# Interface substitutions in an antibody Fv modelled against ribosomal protein bS20

The target is bS20, a protein of the bacterial small ribosomal subunit. The site is a largely helical surface, where arginines and lysines lie beside a run of small nonpolar residues and a short loop.

Target sequence: MANHKQAEKRNRQRIKRRSRNLRHLSTMRTYMKRVRRALAARQLDEAKEALPQAITAIGKAASKGVVHRNTAARYISRLTLAVNGASAD

Starting Fv: VH: QVQLVQSGAEVKKPGSSVKVSCKASGGSFKDYDYHWVRQAPGQGLEWMGEIDVMFREADYNQRFKGRVTITADESTSTAYMELSSLRSEDTAVYYCARGTDPRRPGILGIWGQGTLVTVSS VL: DIVMTQTPLSLSVTPGQPASISCRSSQSLVSSIGYTQLHWYLQKPGQSPQLLIYEISNRASGVPDRFSGSGSGTDFTLKISRVEAEDVGVYYCMQISLSTFTFGQGTKLEIK

Predicted structure:
């Protein structure tokens, strides 16, 4: 009886954590996509507006362990360079 | 010199799925956007979607309503397009194409040879 | 949603004569930094598409100078100053916007 209730509690906690992690990942992907779309369309104002939101979402995904910190740093660097390069063009 | 080599022609039944591969040579695979464009017999070009390999983030033409999945494998320098719930209208040549400049996505300078997918019962 | 309309859908040209292909978008294509993402592709018979012109008027590598592109806003034109036999094929314009990537219907060029 007690072991069954403990197993049910652990299962509910696992489902909660997975759902929260998927939301962080989805949020990161949404903002990164907005930056990428704006660069493809050469809408620089849109890219500059979306970039800080993408950086925040990538950083949060990394702090929650959803994305490795080295991957997050690479994503932020590449998006920032792409937006800055579009400004120079 | 970069080349895109696609998998061979396929014949499929309605309701099944197809996965077409596009192998890139010439290095720097992760730095570019890869696009999929199809052409039904006697018809024009239709953009299906793209993937930015560095970010592993795909973007799709909404016309396909989640039937298309675009992925990339960095270890083999290969992009993939999978189309599910196939219909006869999906009979087409499927092309992959690469962007020419990482900072200017969507200018498609390099194209694969095309893969004929025939959907018939 | 941006619709790209090409005219004519087919044309037949005597070698050495000029050809002109129009592409019209349902919305303005001008970007916030002044670049317009309007490109032209050529598909020769039995071949994959190839990039011809990018960003309205820039010729891709290896494209002869008899090809030129122009236009602004919603109206764009591809011109061939003197058509040669190797120019046979279907010409497509393509736009890139925040919403999607769209090809025109294509213009088939044939030699008389």
């Amino acid at each position: 009886m007690a072991n069954h209730k403990q197993a049910e509690k652990r299962n509910r906690q696992r489902i909660k954590r997975r759902s929260r992690n998927l939301r962080h990942l989805s949020t990161m992907r949404t903002y990164m996509k907005r930056v990428r779309r704006a660069l493809a369309a050469r809408q620089l104002d849109e890219a500059k507006e979306a970039l800080p939101q993408a950086i925040t979402a990538i950083g949060k995904a990394a702090s929650k362990g959803v994305v490795h910190r080295n991957t997050a740093a690479r994503y932020i660097s590449r998006l920032t360079l792409a937006v800055n390069g579009a400004s120079a063009d | 010199q970069v080349q895109l080599v696609q998998s061979g022609a396929e014949v499929k039944k309605p309701g099944s799925s197809v996965k077409v591969s596009c192998k890139a040579s010439g290095g720097s695979f992760k730095d570019y956007d890869y696009h999929w464009v199809r052409q039904a017999p006697g018809q024009g070009l239709e953009w299906m979607g793209e993937i930015d390999v560095m970010f592993r983030e795909a973007d799709y033409n909404q016309r396909f309503k989640g039937r298309v999945t675009i992925t990339a494998d960095e270890s083999t320098s290969t992009a993939y397009m999978e189309l599910s719930s196939l219909r006869s209208e999906d009979t087409a040549v499927y092309y992959c194409a690469r962007g020419t400049d990482p900072r200017r996505p969507g200018i498609l300078g390099i194209w694969g040879q095309g893969t004929l997918v025939t959907v018939s019962s | 949603d941006i619709v790209m309309t090409q005219t004519p859908l087919s044309l037949s040209v005597t070698p050495g004569q000029p050809a002109s292909i129009s592409c019209r978008s349902s919305q303005s294509l001008v970007s916030s930094i002044g670049y317009t993402q309007l490109h032209w592709y050529l598909q020769k018979p039995g071949q994959s598409p190839q990039l011809l012109i990018y960003e309205i008027s820039n010729r891709a590598s290896g494209v002869p100078d008899r090809f030129s592109g122009s236009g602004s806003g919603t109206d764009f034109t591809l011109k061939i100053s003197r058509v040669e036999a190797e120019d046979v094929g279907v010409y497509y314009c393509m736009q890139i916007s925040l919403s999607t990537f769209t090809f025109g219907q294509g213009t088939k060029l044939e030699i008389k």

All structures and binding effects are model predictions, and experiments could give different answers. Fv residues carry the prefix HC (heavy chain) or LC (light chain) and are numbered sequentially along each chain; unprefixed residues belong to the target. Each mutant is built on, and compared with, the best design so far, called the baseline.

In the starting complex, CDR-H2 sets acidic side chains against R29, K33, R36 and R37, while CDR-L1, CDR-L2 and CDR-H3 converge on the loop residue R42.

## The light chain around the target loop

LC E55->D is predicted to bind worse than the starting design. The glutamate, in CDR-L2, forms a salt bridge with R42. The mutant cannot be placed reliably on the target, so the contacts of the shorter aspartate are unknown.

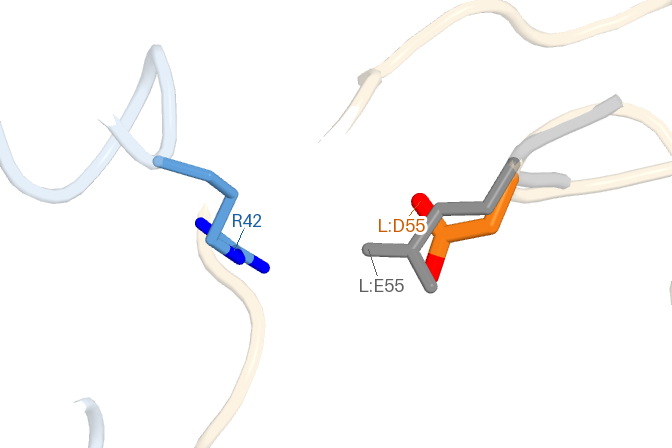
LC E55->D overlaid on the baseline pose, with the old side chain gray, the new one orange and target R42 blue. Each close-up shows one of several predicted models, with close polar atoms joined by dashes; a bond that most other predictions lack is treated as absent in the text.

Predicted affinity also falls with LC S32->H. This CDR-L1 serine rests against Q43 and hydrogen-bonds along the stretch from R42 to D45, mostly to its backbone. A bulky ring may not suit so close an approach, although no dependable model of the complex confirms this.

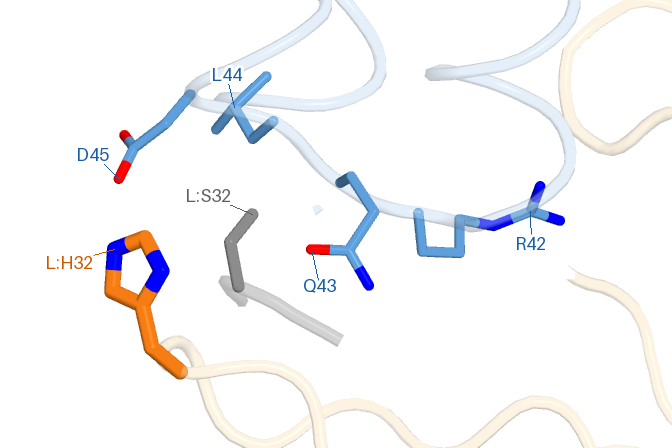
LC S32->H overlaid on the baseline pose beside R42, Q43, L44 and D45.

The double mutant LC Y35->I/Q37->A is predicted to bind far better and becomes the baseline. Both CDR-L1 positions keep their partners: LC I35 lies against R42, and LC A37 against A41 and R42. Heavy-chain contacts also shift, with HC D52 replacing HC D31 in a salt bridge to R78 and the HC M54 backbone gaining a hydrogen bond to Y75. Smaller nonpolar side chains may let the Fv settle more comfortably around the target loop, but neither substitution can be credited alone.

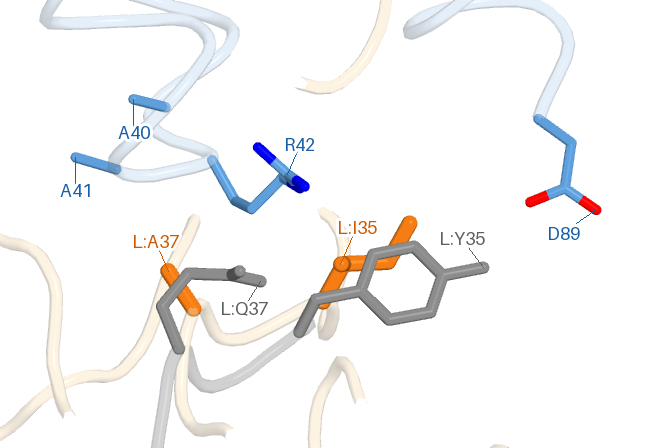
LC Y35->I/Q37->A with A40, A41, R42 and D89.

## CDR-H3 and the light chain at R42

HC P105->K leaves predicted binding about the same and is not kept. The CDR-H3 proline contacts L39 and A40, whereas the lysine makes a backbone hydrogen bond to R42. This exchange, together with rearranged polar contacts elsewhere in the heavy chain, appears to balance out.

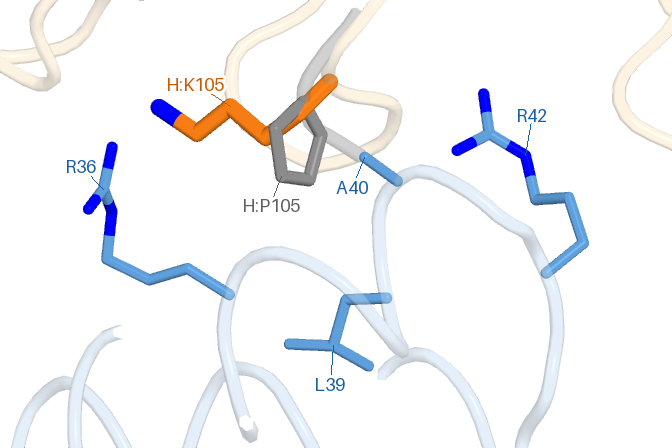
HC P105->K with R36, L39, A40 and R42.

For LC A37->E, the predicted effect is strongly negative. The alanine sits against A41 and R42, and the mutant yields no trustworthy complex. Despite the nearby arginine, the position may be too confined for a larger side chain whose charge needs water or a well-placed partner.

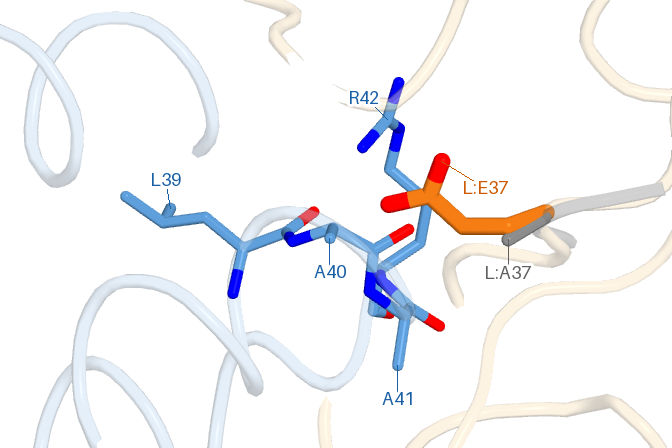
LC A37->E overlaid on the baseline pose near L39, A40, A41 and R42.

Predicted affinity is essentially unchanged by HC R104->Y, so the arginine stays. Both side chains lie against R42, and the tyrosine also touches A86 and hydrogen-bonds to D89 and the backbone of G85 and A86. Losses elsewhere, including the salt bridge from HC D52 to R78, may offset these additions.

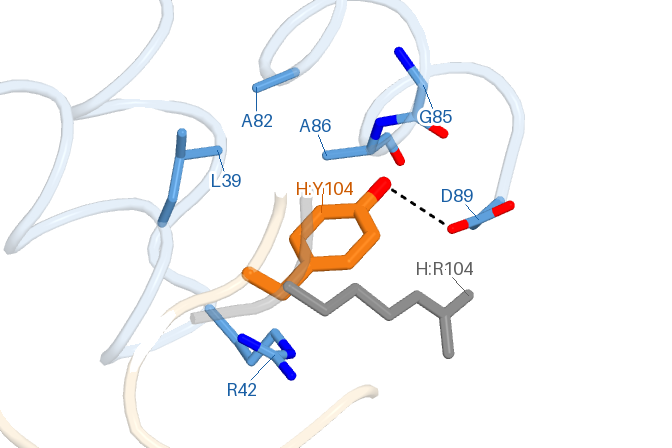
HC R104->Y with R42, G85, A86 and D89.

LC E55->Y has a neutral predicted effect and is not carried forward. Tyrosine keeps contact with R42 but gives up the salt bridge, while LC L98 and LC F101 gain packing against R37. The charge pair thus seems replaceable in this setting.

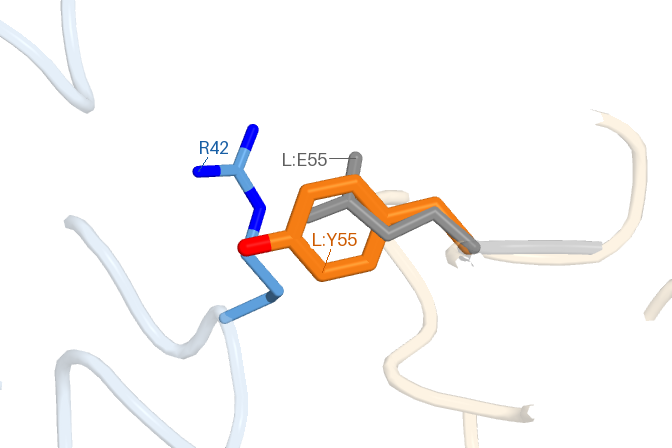
LC E55->Y beside R42.

On the present baseline, LC E55->D raises predicted affinity and is adopted. Aspartate retains the salt bridge to R42 without the glutamate's additional packing, and LC F101 comes against R37. The same substitution is unfavorable in the starting design, which suggests that the shorter acid suits R42 only alongside the smaller residues at LC positions 35 and 37.

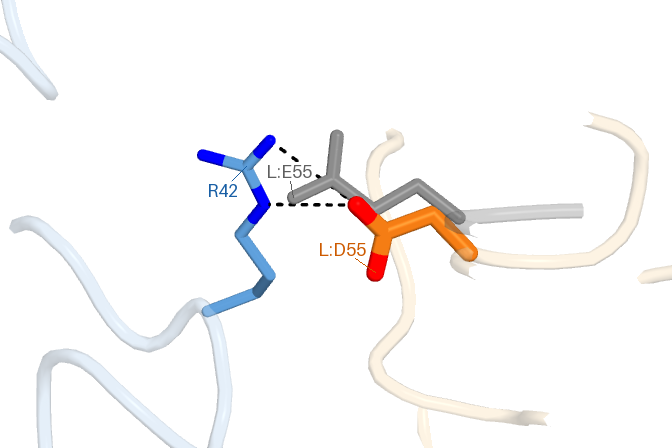
LC E55->D beside R42.

## CDR-H2 and the light-chain loops along the helix and its end

With HC E57->S, predicted affinity holds steady and the baseline is retained. The CDR-H2 glutamate packs against R29 and K33 and forms salt bridges with both, whereas serine only grazes them and R36. These bridges apparently contribute little net benefit, as is common for charge pairs that compete with water.

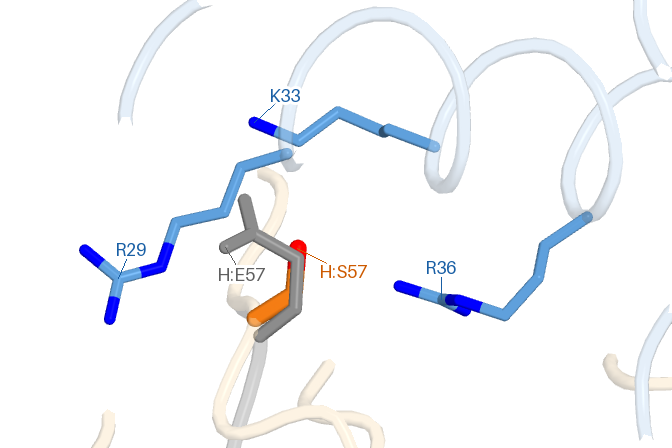
HC E57->S with R29, K33 and R36.

LC S31->N is predicted to bind about as well as the baseline and is set aside. The serine touches R42 and hydrogen-bonds to its backbone, while asparagine makes no persistent contact with the target. The contacts do not explain why this loss is tolerated.

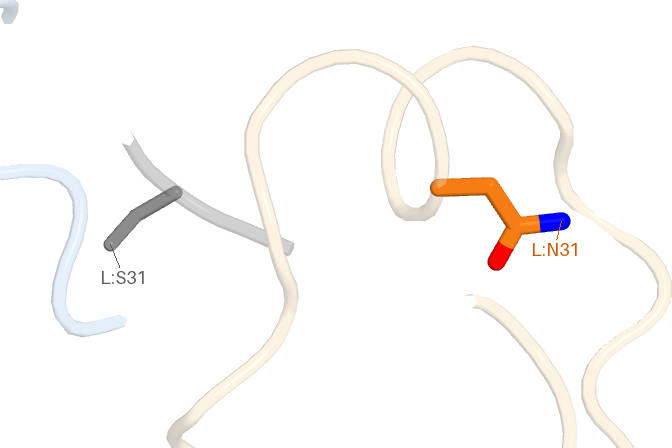
LC S31->N, with the baseline Fv overlaid on the mutant's pose.

LC S97->R, in CDR-L3, is predicted to bind worse. Serine only brushes R37 and A41, and arginine finds no stable partner. Some contacts form around R42, but backbone hydrogen bonds from LC L98 to R37 and from HC M54 to Y75 disappear. A large cation near this basic surface may disturb neighboring interactions.

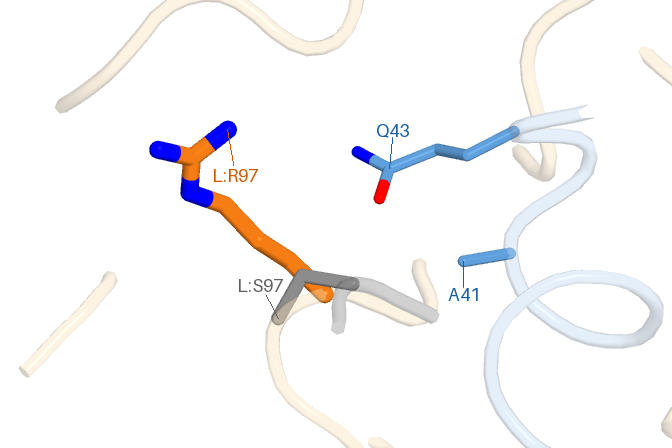
LC S97->R with A41 and Q43.

The pair LC I35->V/T36->I makes no appreciable difference to predicted binding and is not kept. Valine loses most of the isoleucine's contact with R42, and LC position 36 remains marginal to that arginine, while HC M54 gains contact with R74. Close packing by LC position 35 therefore seems dispensable, at least in this combination.

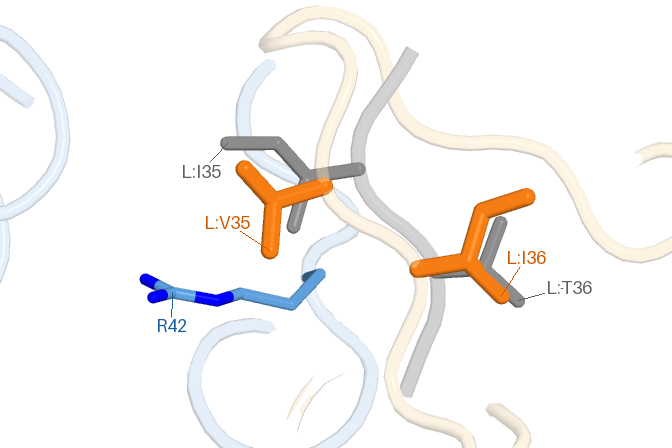
LC I35->V/T36->I beside R42.

Predicted affinity falls with HC D59->V. The aspartate touches K33 and forms a salt bridge with R37; valine packs against both but cannot pair with either charge. Salt bridges from HC D52 to R78 and from HC E57 to R29 are also lost, so the acid may help position CDR-H2 as a whole.

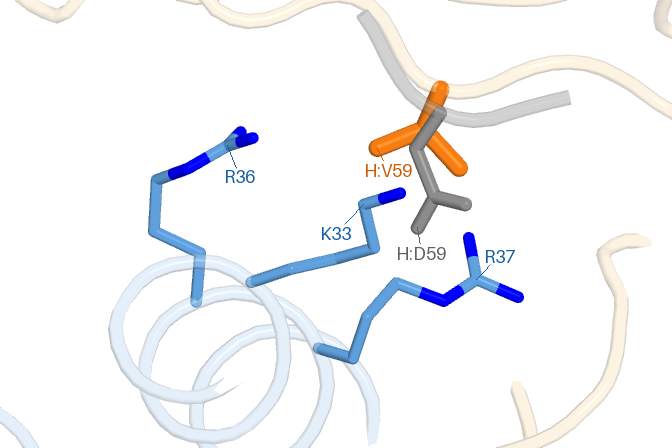
HC D59->V with K33, R36 and R37.

HC E57->I is predicted to bind better and becomes the baseline. Isoleucine gives up the salt bridges to R29 and K33 but still lies against both residues and now reaches M32. HC E50 switches its salt bridge from R36 to R37, and the HC P102 backbone gains a hydrogen bond to R36. Because serine removes the same charge without benefit, the gain probably comes from nonpolar packing against the methionine and the aliphatic stems of the basic residues.

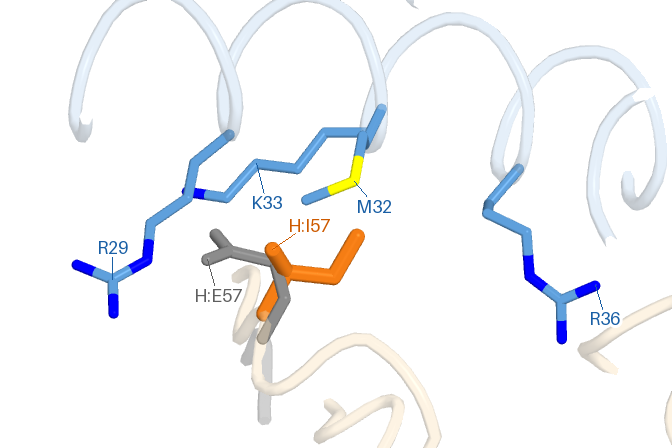
HC E57->I with R29, M32, K33 and R36.

The predicted effect of LC I96->T is negative. The CDR-L3 isoleucine covers A40 and A41, whereas threonine instead hydrogen-bonds to the A40 backbone. CDR-H3 also loses hydrogen bonds to R36 and L39. The two alanines seem better served by a hydrophobic partner than by an extra polar bond.

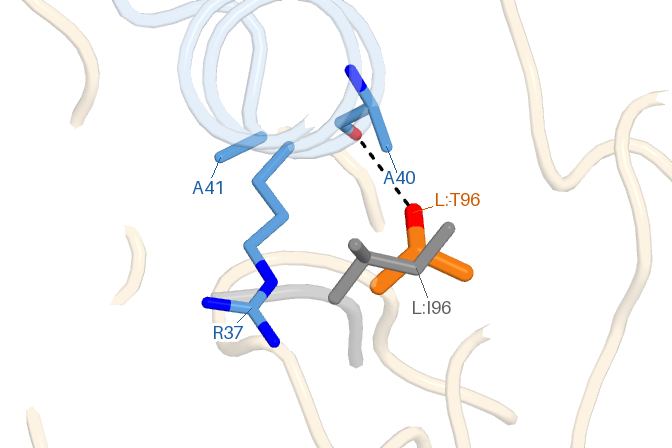
LC I96->T with R37, A40 and A41.

## The whole interface

The best design of the series combines LC Y35->I/Q37->A/E55->D with HC E57->I and is predicted to bind far better than the starting Fv.

Final Fv: VH: QVQLVQSGAEVKKPGSSVKVSCKASGGSFKDYDYHWVRQAPGQGLEWMGEIDVMFRIADYNQRFKGRVTITADESTSTAYMELSSLRSEDTAVYYCARGTDPRRPGILGIWGQGTLVTVSS VL: DIVMTQTPLSLSVTPGQPASISCRSSQSLVSSIGITALHWYLQKPGQSPQLLIYDISNRASGVPDRFSGSGSGTDFTLKISRVEAEDVGVYYCMQISLSTFTFGQGTKLEIK

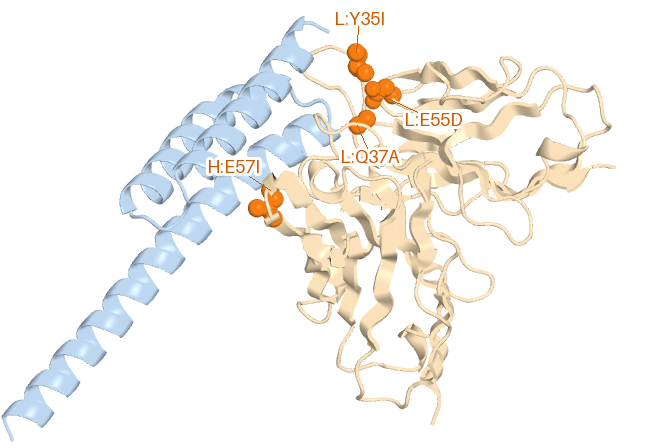
The final complex, with the target pale blue, the Fv pale orange and side chains that differ from the start as orange spheres.

Along the helices, the predictions favor a mixture of acids and nonpolar side chains. HC D31, HC E50, HC D52 and HC D59 pair with R78, R36 or R37, and HC D59, the only one of these varied, is preferred over valine. The target's positive charge does not call for an acid everywhere, however: isoleucine is favored at HC position 57, beside M32, and at LC position 96, over A40 and A41. HC F55 packs among M32, R36, Y75, R78 and L79, although its contribution is untested.

Around R42, the predictions favor compact nonpolar residues at LC positions 35 and 37, aspartate at LC position 55 in their company, and serine at LC position 32. They disfavor glutamate at LC position 37, histidine at LC position 32, arginine at LC position 97, and trading the packing of LC I96 for a hydrogen bond.